Student: The target is the bacterial zinc-dependent sulfurtransferase SufU.

Target sequence: MSALRELYQEVILDHGKAPRNFGKPESATCESNGHNPLCGDTVTIYLTVKDDIVEDVGFEGRGCAISIASASMMTEILRGKSVDEIRDMFERFHHMVTADEAANDGGYDDEDFEKLMVLSGVKEFPMRVKCATLAWHTMQAALKGNDQEVTTE

Starting minibinder: NEMRRVIRNKLDEIEEAARRIRDEDAYRRVMDAYEEARRLFREVERRYDSGDERELERIYERGNETMDSAYLILMN

Computed backbone of the complex, before any changes:
């Protein structure tokens, strides 16, 4: 039990201090900016989308460890997935971190979703839920081609 | 100052959540982080006009990292 909790803390800290896919990929086809005024987080998500497959993902941003780790893990998880798979993943993630009873959680685990479980504890802190979801909302805006900044308000 | 408001809200949230901790070791670690973050942000405020902007930025970053560590304990 405490070993699992320590592992979760280590994963979040690692991604916060050494974020993966940080920076704008040369091949980016769309991007969007997001802002969380409740904690000052900012993020930019870059996607390379071809034939409804996200081929590459990058991000830039500043913020708390929760927001940076969420963005970092997201960039690893999205690569190679279809837009539909990404939508389903985000819906499951959102239910997990908001403590909503999943109306339909899929009923099976995959390795990518299991990585996101390190963030499940944010459900106890509604304002931290916004930290965990900012990058994902910003990613959805980038896929839609929306030029407006995403905010958590 | 909006940044000062964000810091105060986070510190208040950490302190309130600490009251619900049952594990004494976890409680002490969260409260130690809380007190350290308060000290660091107070130091930034006190030295605001010093002109050593790089050092104040480092202290500010340490304060935020200290609050992050408290949240990670509270989440798990």

Tutor: Every structure we discuss, and every gain, loss or tie, is computed rather than measured.

Student: Is the binder variant N64R predicted to improve on the starting design?

Tutor: No, it is a predicted step backward. N64, on the binder's helix 3, has no lasting contact with the target. Arginine reaches target G63 but also comes near target R62, so repulsion may contribute in this pose.

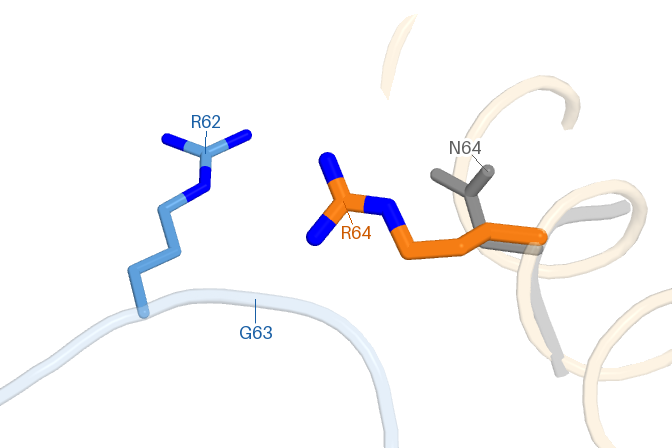
N64R is shown with the old side chain in gray, the new one in orange, and target R62 and G63 in blue. Dashes in these pictures mark polar contacts in a single prediction; only those that persist from model to model count as bonds in the text.

Student: K10N with N76Q: keep or toss?

Tutor: Toss; predicted binding worsens. On binder helix 1, K10 rests against target C39 and R128, whereas asparagine only hydrogen-bonds to R128. Binder E13 also loses its salt bridge to that arginine. At the binder's tail, Q76 gives up target Y8 but adds hydrogen bonds to target R5 and Q9. This variant cannot tell us which change is responsible.

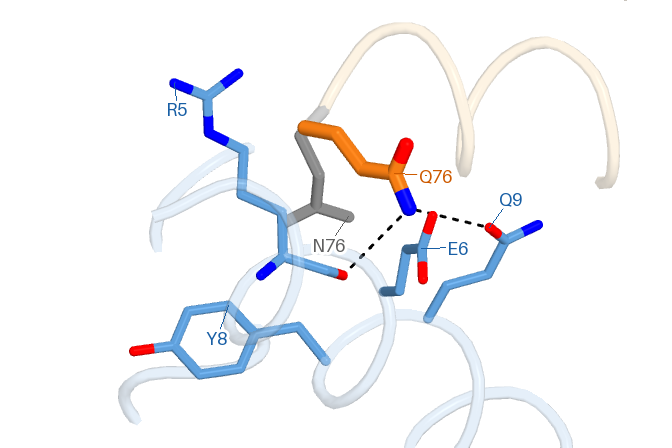
N76Q is shown with target R5, E6, Y8 and Q9.

Student: In what direction, if any, would E13L with L74P move binding?

Tutor: Sharply downward, by prediction. Binder E13 and L74 both touch target F125, and E13 pairs with target R128. The variant has no reliable pose, so its contacts are unknown. Leucine cannot form a salt bridge and proline tends to disrupt helices; either could matter.

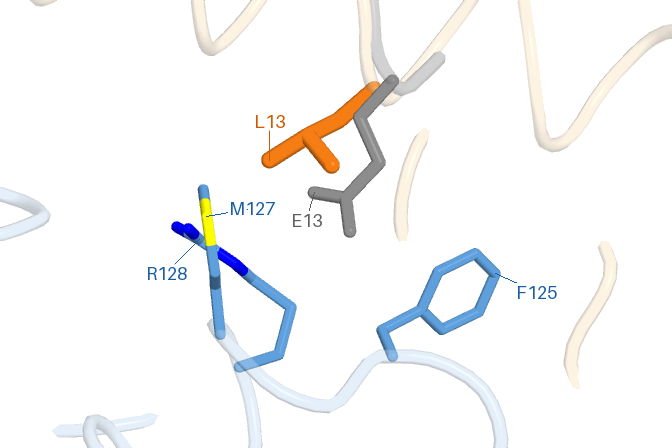
E13L is laid onto the earlier design's pose beside target F125, M127 and R128.

Student: Gain, loss or no change from A17G with N76Q?

Tutor: A predicted gain, and both changes carry forward into the running best. On helix 1, glycine gives up alanine's contact with target F125. Binder Q76 leaves target Y8 but stays against target R5, hydrogen-bonding to it through its own backbone. Elsewhere, binder E2 gains a hydrogen bond to target H35, and binder K10 to the backbone of target C39. Helix 1 may settle differently, but neither change can take the credit alone.

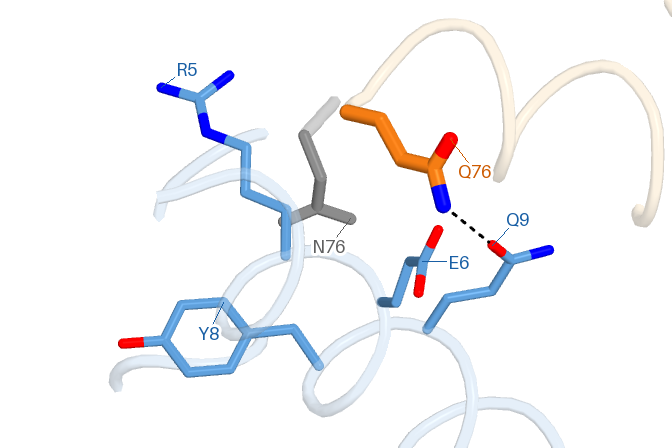
N76Q appears beside target R5, E6, Y8 and Q9.

Student: Can I order R4L without worrying about losing binding?

Tutor: No, binding is expected to drop. Neither side chain at this helix 1 position makes steady contact with the target. Still, binder E2 loses its bond to target H35, and binder V6 and E13 lose contact with target G40 and M127, respectively. The effect seems indirect.

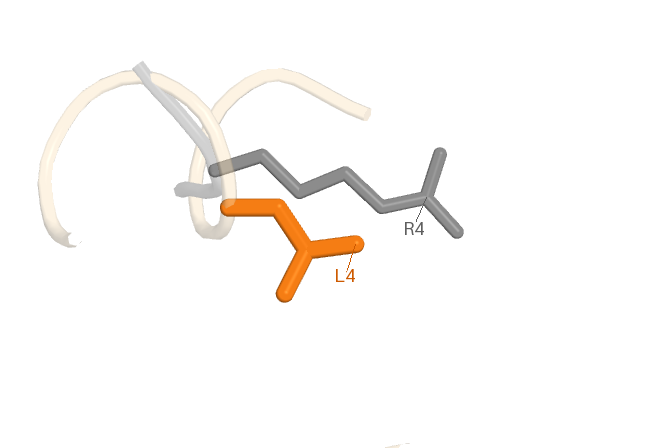
R4L is shown with no target residue close enough to draw.

Student: Would V6A be considered an affinity-maturing change?

Tutor: Yes, modelled affinity improves, and V6A joins the running best. Valine, on helix 1, touches target C39 and G40; alanine keeps only C39. Meanwhile binder E2 gains contact with target P37, and binder K10 with target R128. The smaller side chain may let the helix sit more snugly against the target loop.

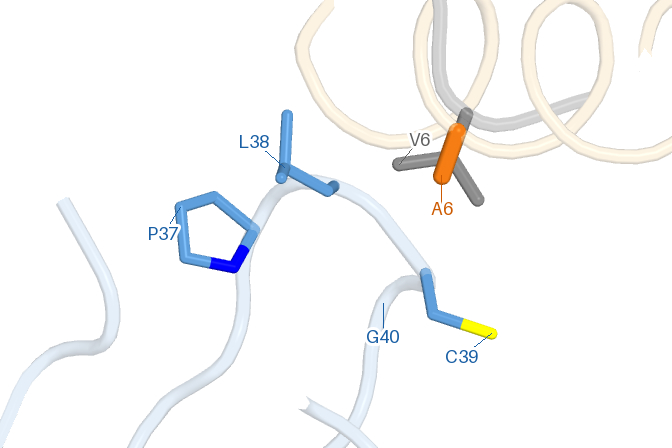
V6A is shown with target P37, L38, C39 and G40.

Student: Is V44M predicted to improve on the running best?

Tutor: No, it is a large predicted step backward. Neither residue, on binder helix 2, holds a contact with the target. Yet binder N9 loses its hydrogen bond to the backbone of target L38, and binder E13 no longer lies against target M127 and R128. Perhaps the longer methionine disturbs how the binder's helices fit together.

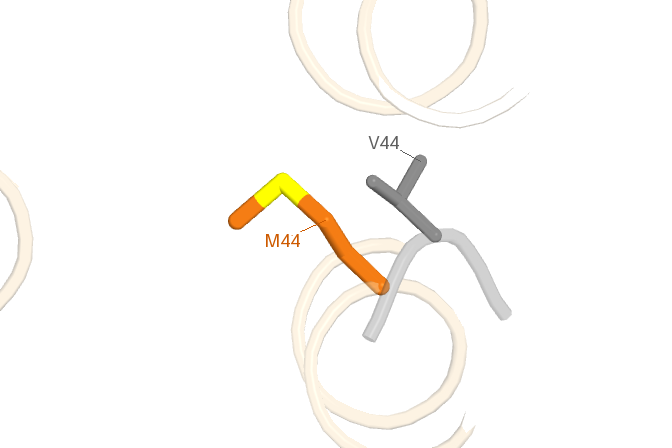
V44M is shown with no target residue near enough to include.

Student: N64R on the current running best: keep or toss?

Tutor: Toss; computed binding is much worse. Unlike asparagine, arginine touches target G63 and hydrogen-bonds to its backbone. However, binder N9 and K10 lose their bonds to the backbone of target L38 and C39. The new contact may come at the expense of more useful ones.

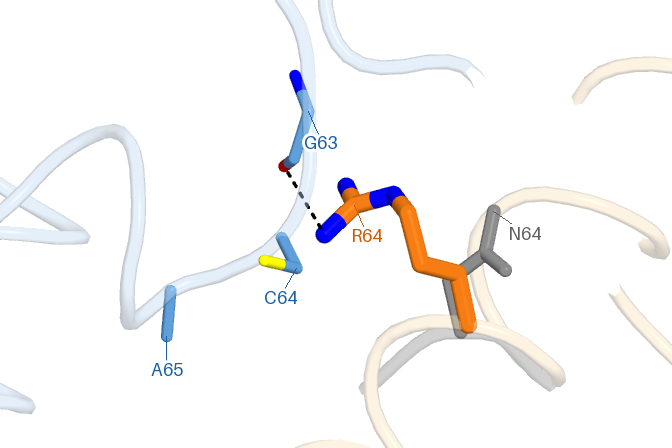
N64R is shown with target G63, C64 and A65.

Student: Which way, if any, would K10N with N64R move binding?

Tutor: Far downward, in the prediction. Binder R64 now forms a salt bridge with target D41 and bonds to the backbone of target C39, though it sits near the like charge of target R62. Binder N10 bonds to target R128 but gives up lysine's hold on C39, and binder E2 loses target H35 and P37. An attractive new salt bridge does not guarantee a better interface.

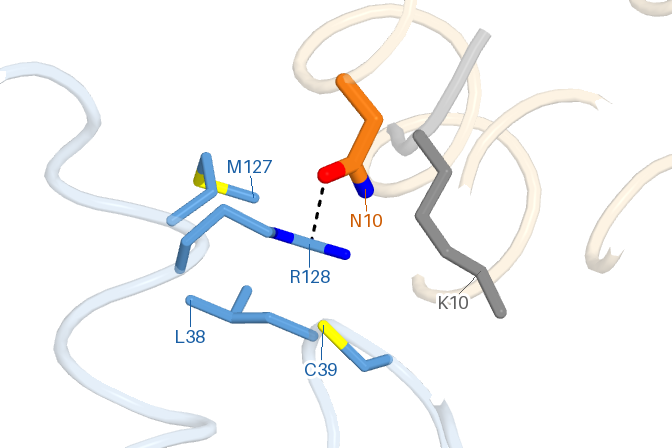
K10N is shown with target L38, C39, M127 and R128.

Student: Gain, loss or no change from K10N alone?

Tutor: A large predicted loss. Lysine lies against target C39 and R128 and bonds to the C39 backbone. Asparagine instead bonds to target R128 and the L38 backbone and touches target M127, while binder A6 loses target C39 and binder E2 and N9 lose hydrogen bonds. Lysine's length probably helps keep helix 1 aligned with this loop.

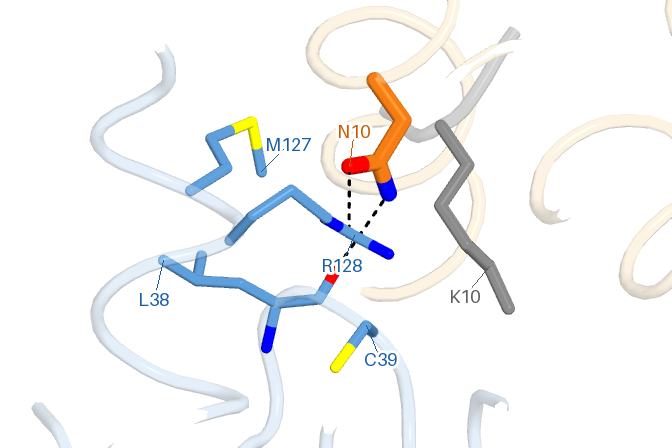
K10N appears among target L38, C39, M127 and R128.

Student: Can I order L74W without risking binding?

Tutor: No, binding is expected to fall steeply. Leucine, near the end of helix 3, sits against target F125, while the tryptophan variant cannot be placed with confidence. Its ring may be too bulky, but there are no contacts to confirm that.

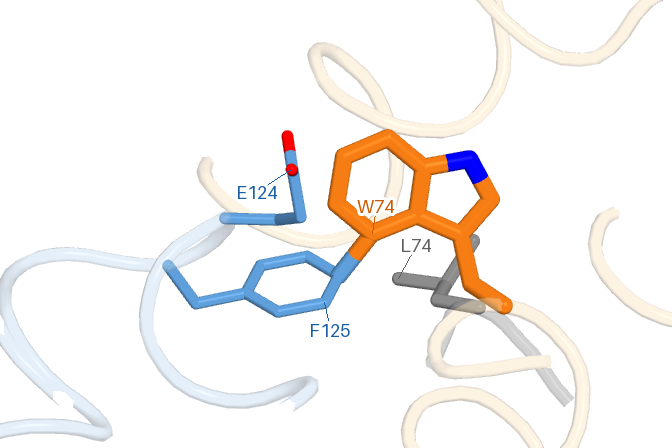
L74W is shown with target E124 and F125.

Student: Would R19E with E36R count as affinity maturation?

Tutor: No, predicted affinity stays about flat, so the running best stands. These positions, on helices 1 and 2, have no persistent target contact before or after the charge reversals. Binder D68 picks up contact with target C64, without evident benefit.

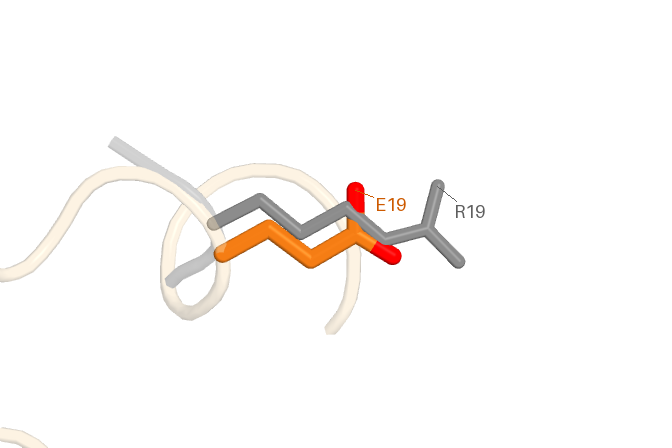
R19E is shown with no target residue within drawing range.

Student: Is M3P with N64R predicted to beat the running best?

Tutor: No, it is predicted to fall far behind. Binder position 3 makes no steady target contact either way, though proline could distort the start of helix 1. Binder R64 gains a bond to the backbone of target G63, while binder E2 loses target H35 and P37 and binder N9 loses its bond to target L38. N64R does badly alone, so proline's share is unclear.

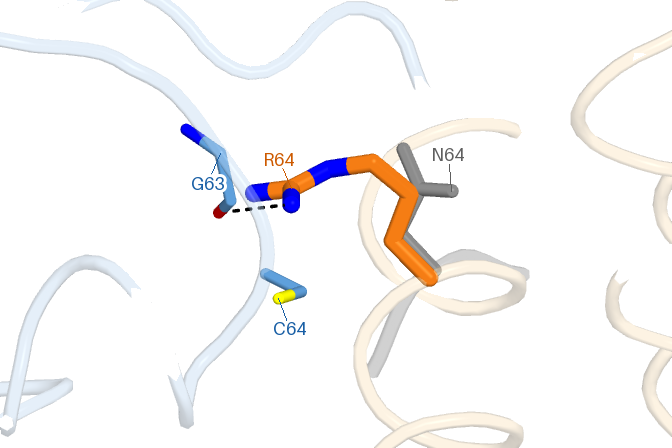
N64R is shown with target G63 and C64.

Student: Y71D: keep or toss, binding-wise?

Tutor: Toss; modelled binding worsens greatly. The tyrosine on helix 3 nestles against target I66, F125 and R128. Aspartate keeps only R128, forming a salt bridge with it. That charge pair apparently cannot replace a broad ring covering nonpolar surface.

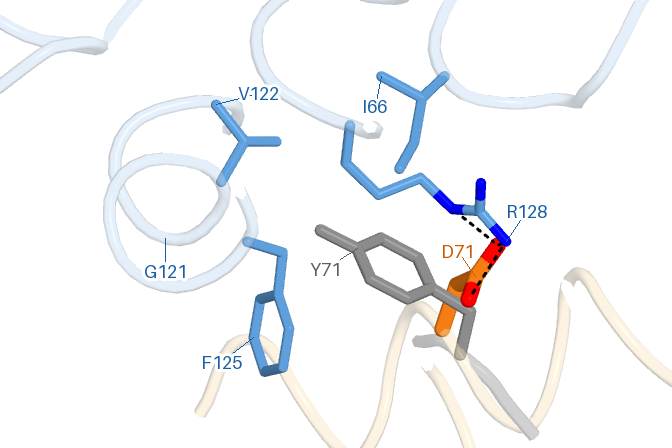
Y71D is shown with target I66, G121, V122, F125 and R128.

Student: In what direction, if any, would N64R with I73T move binding?

Tutor: Strongly downward, as computed. On helix 3, R64 only grazes target G63, and position 73 just brushes target Q9 as either residue. Binder N9 again loses its bond to target L38, and binder E13 its packing against target M127 and R128. The effect of I73T itself is unresolved.

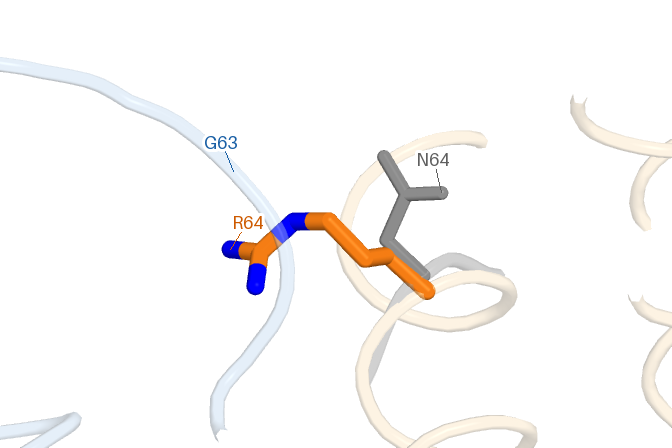
N64R is shown with target G63.

Student: Gain, loss or no change from A6S?

Tutor: A large predicted loss. Alanine rests on target C39, whereas serine bonds to the backbone of target L38. Binder N9 loses its own bond to that backbone, and binder Y71 loses target I66 and F125. The hydroxyl may compete with N9 and shift the binder.

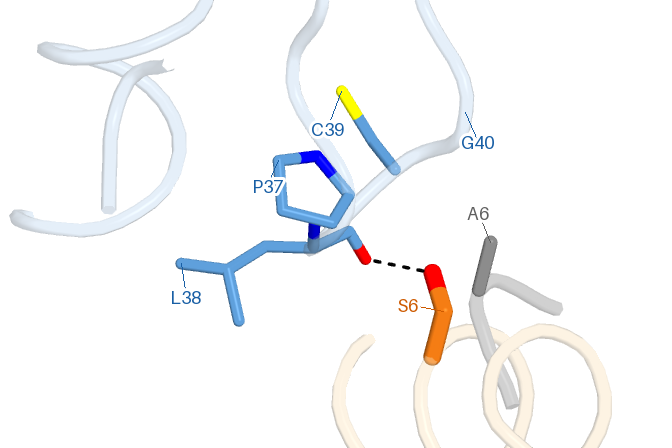
A6S is shown with target P37, L38, C39 and G40.

Student: Which design comes out best overall?

Tutor: The one carrying V6A, A17G and N76Q. It is predicted to bind far better than the start, with a confidently modelled interface.

Final sequence: NEMRRAIRNKLDEIEEGARRIRDEDAYRRVMDAYEEARRLFREVERRYDSGDERELERIYERGNETMDSAYLILMQ

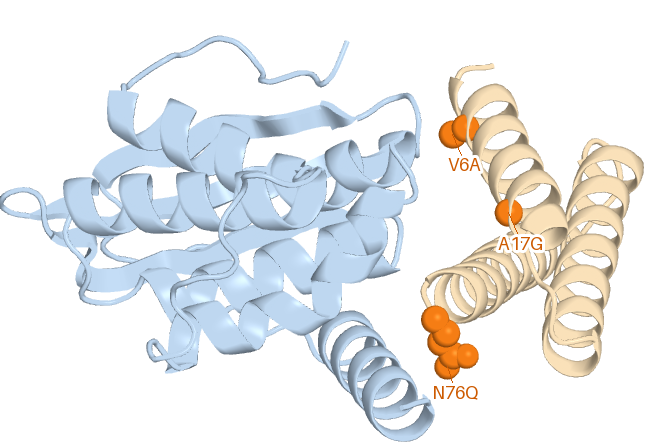
The final complex has the target in pale blue, the binder in pale orange, and side chains that differ from the start as orange spheres.

Student: What does this target want from a binder?

Tutor: On helix 1, the predictions favor a small nonpolar alanine at position 6 against target C39, a long lysine at 10 spanning target C39 and R128, and glutamate at 13 pairing with that arginine. Polar binder residues E2 and N9 add hydrogen bonds to target H35 and the L38 backbone.

On helix 3, they favor keeping the nonpolar face: aromatic Y71 against target I66, F125 and R128, L72 against target I12 and L13, L74 against target F125, and M75 against target G121 and V122. Binder D68 bonds to the backbone of target A65. The roles of binder E2, N9, D68, L72 and M75 rest on contacts alone, and its G17 and Q76 are supported only as a pair.

The predictions argue against arginine at binder position 64, asparagine at 10, serine at 6, aspartate at 71 and tryptophan at 74, and even against R4L and V44M, which make no steady target contact. Above all, they favor preserving helix 1's fit along the target loop from P37 to C39 over adding a polar contact that disturbs it.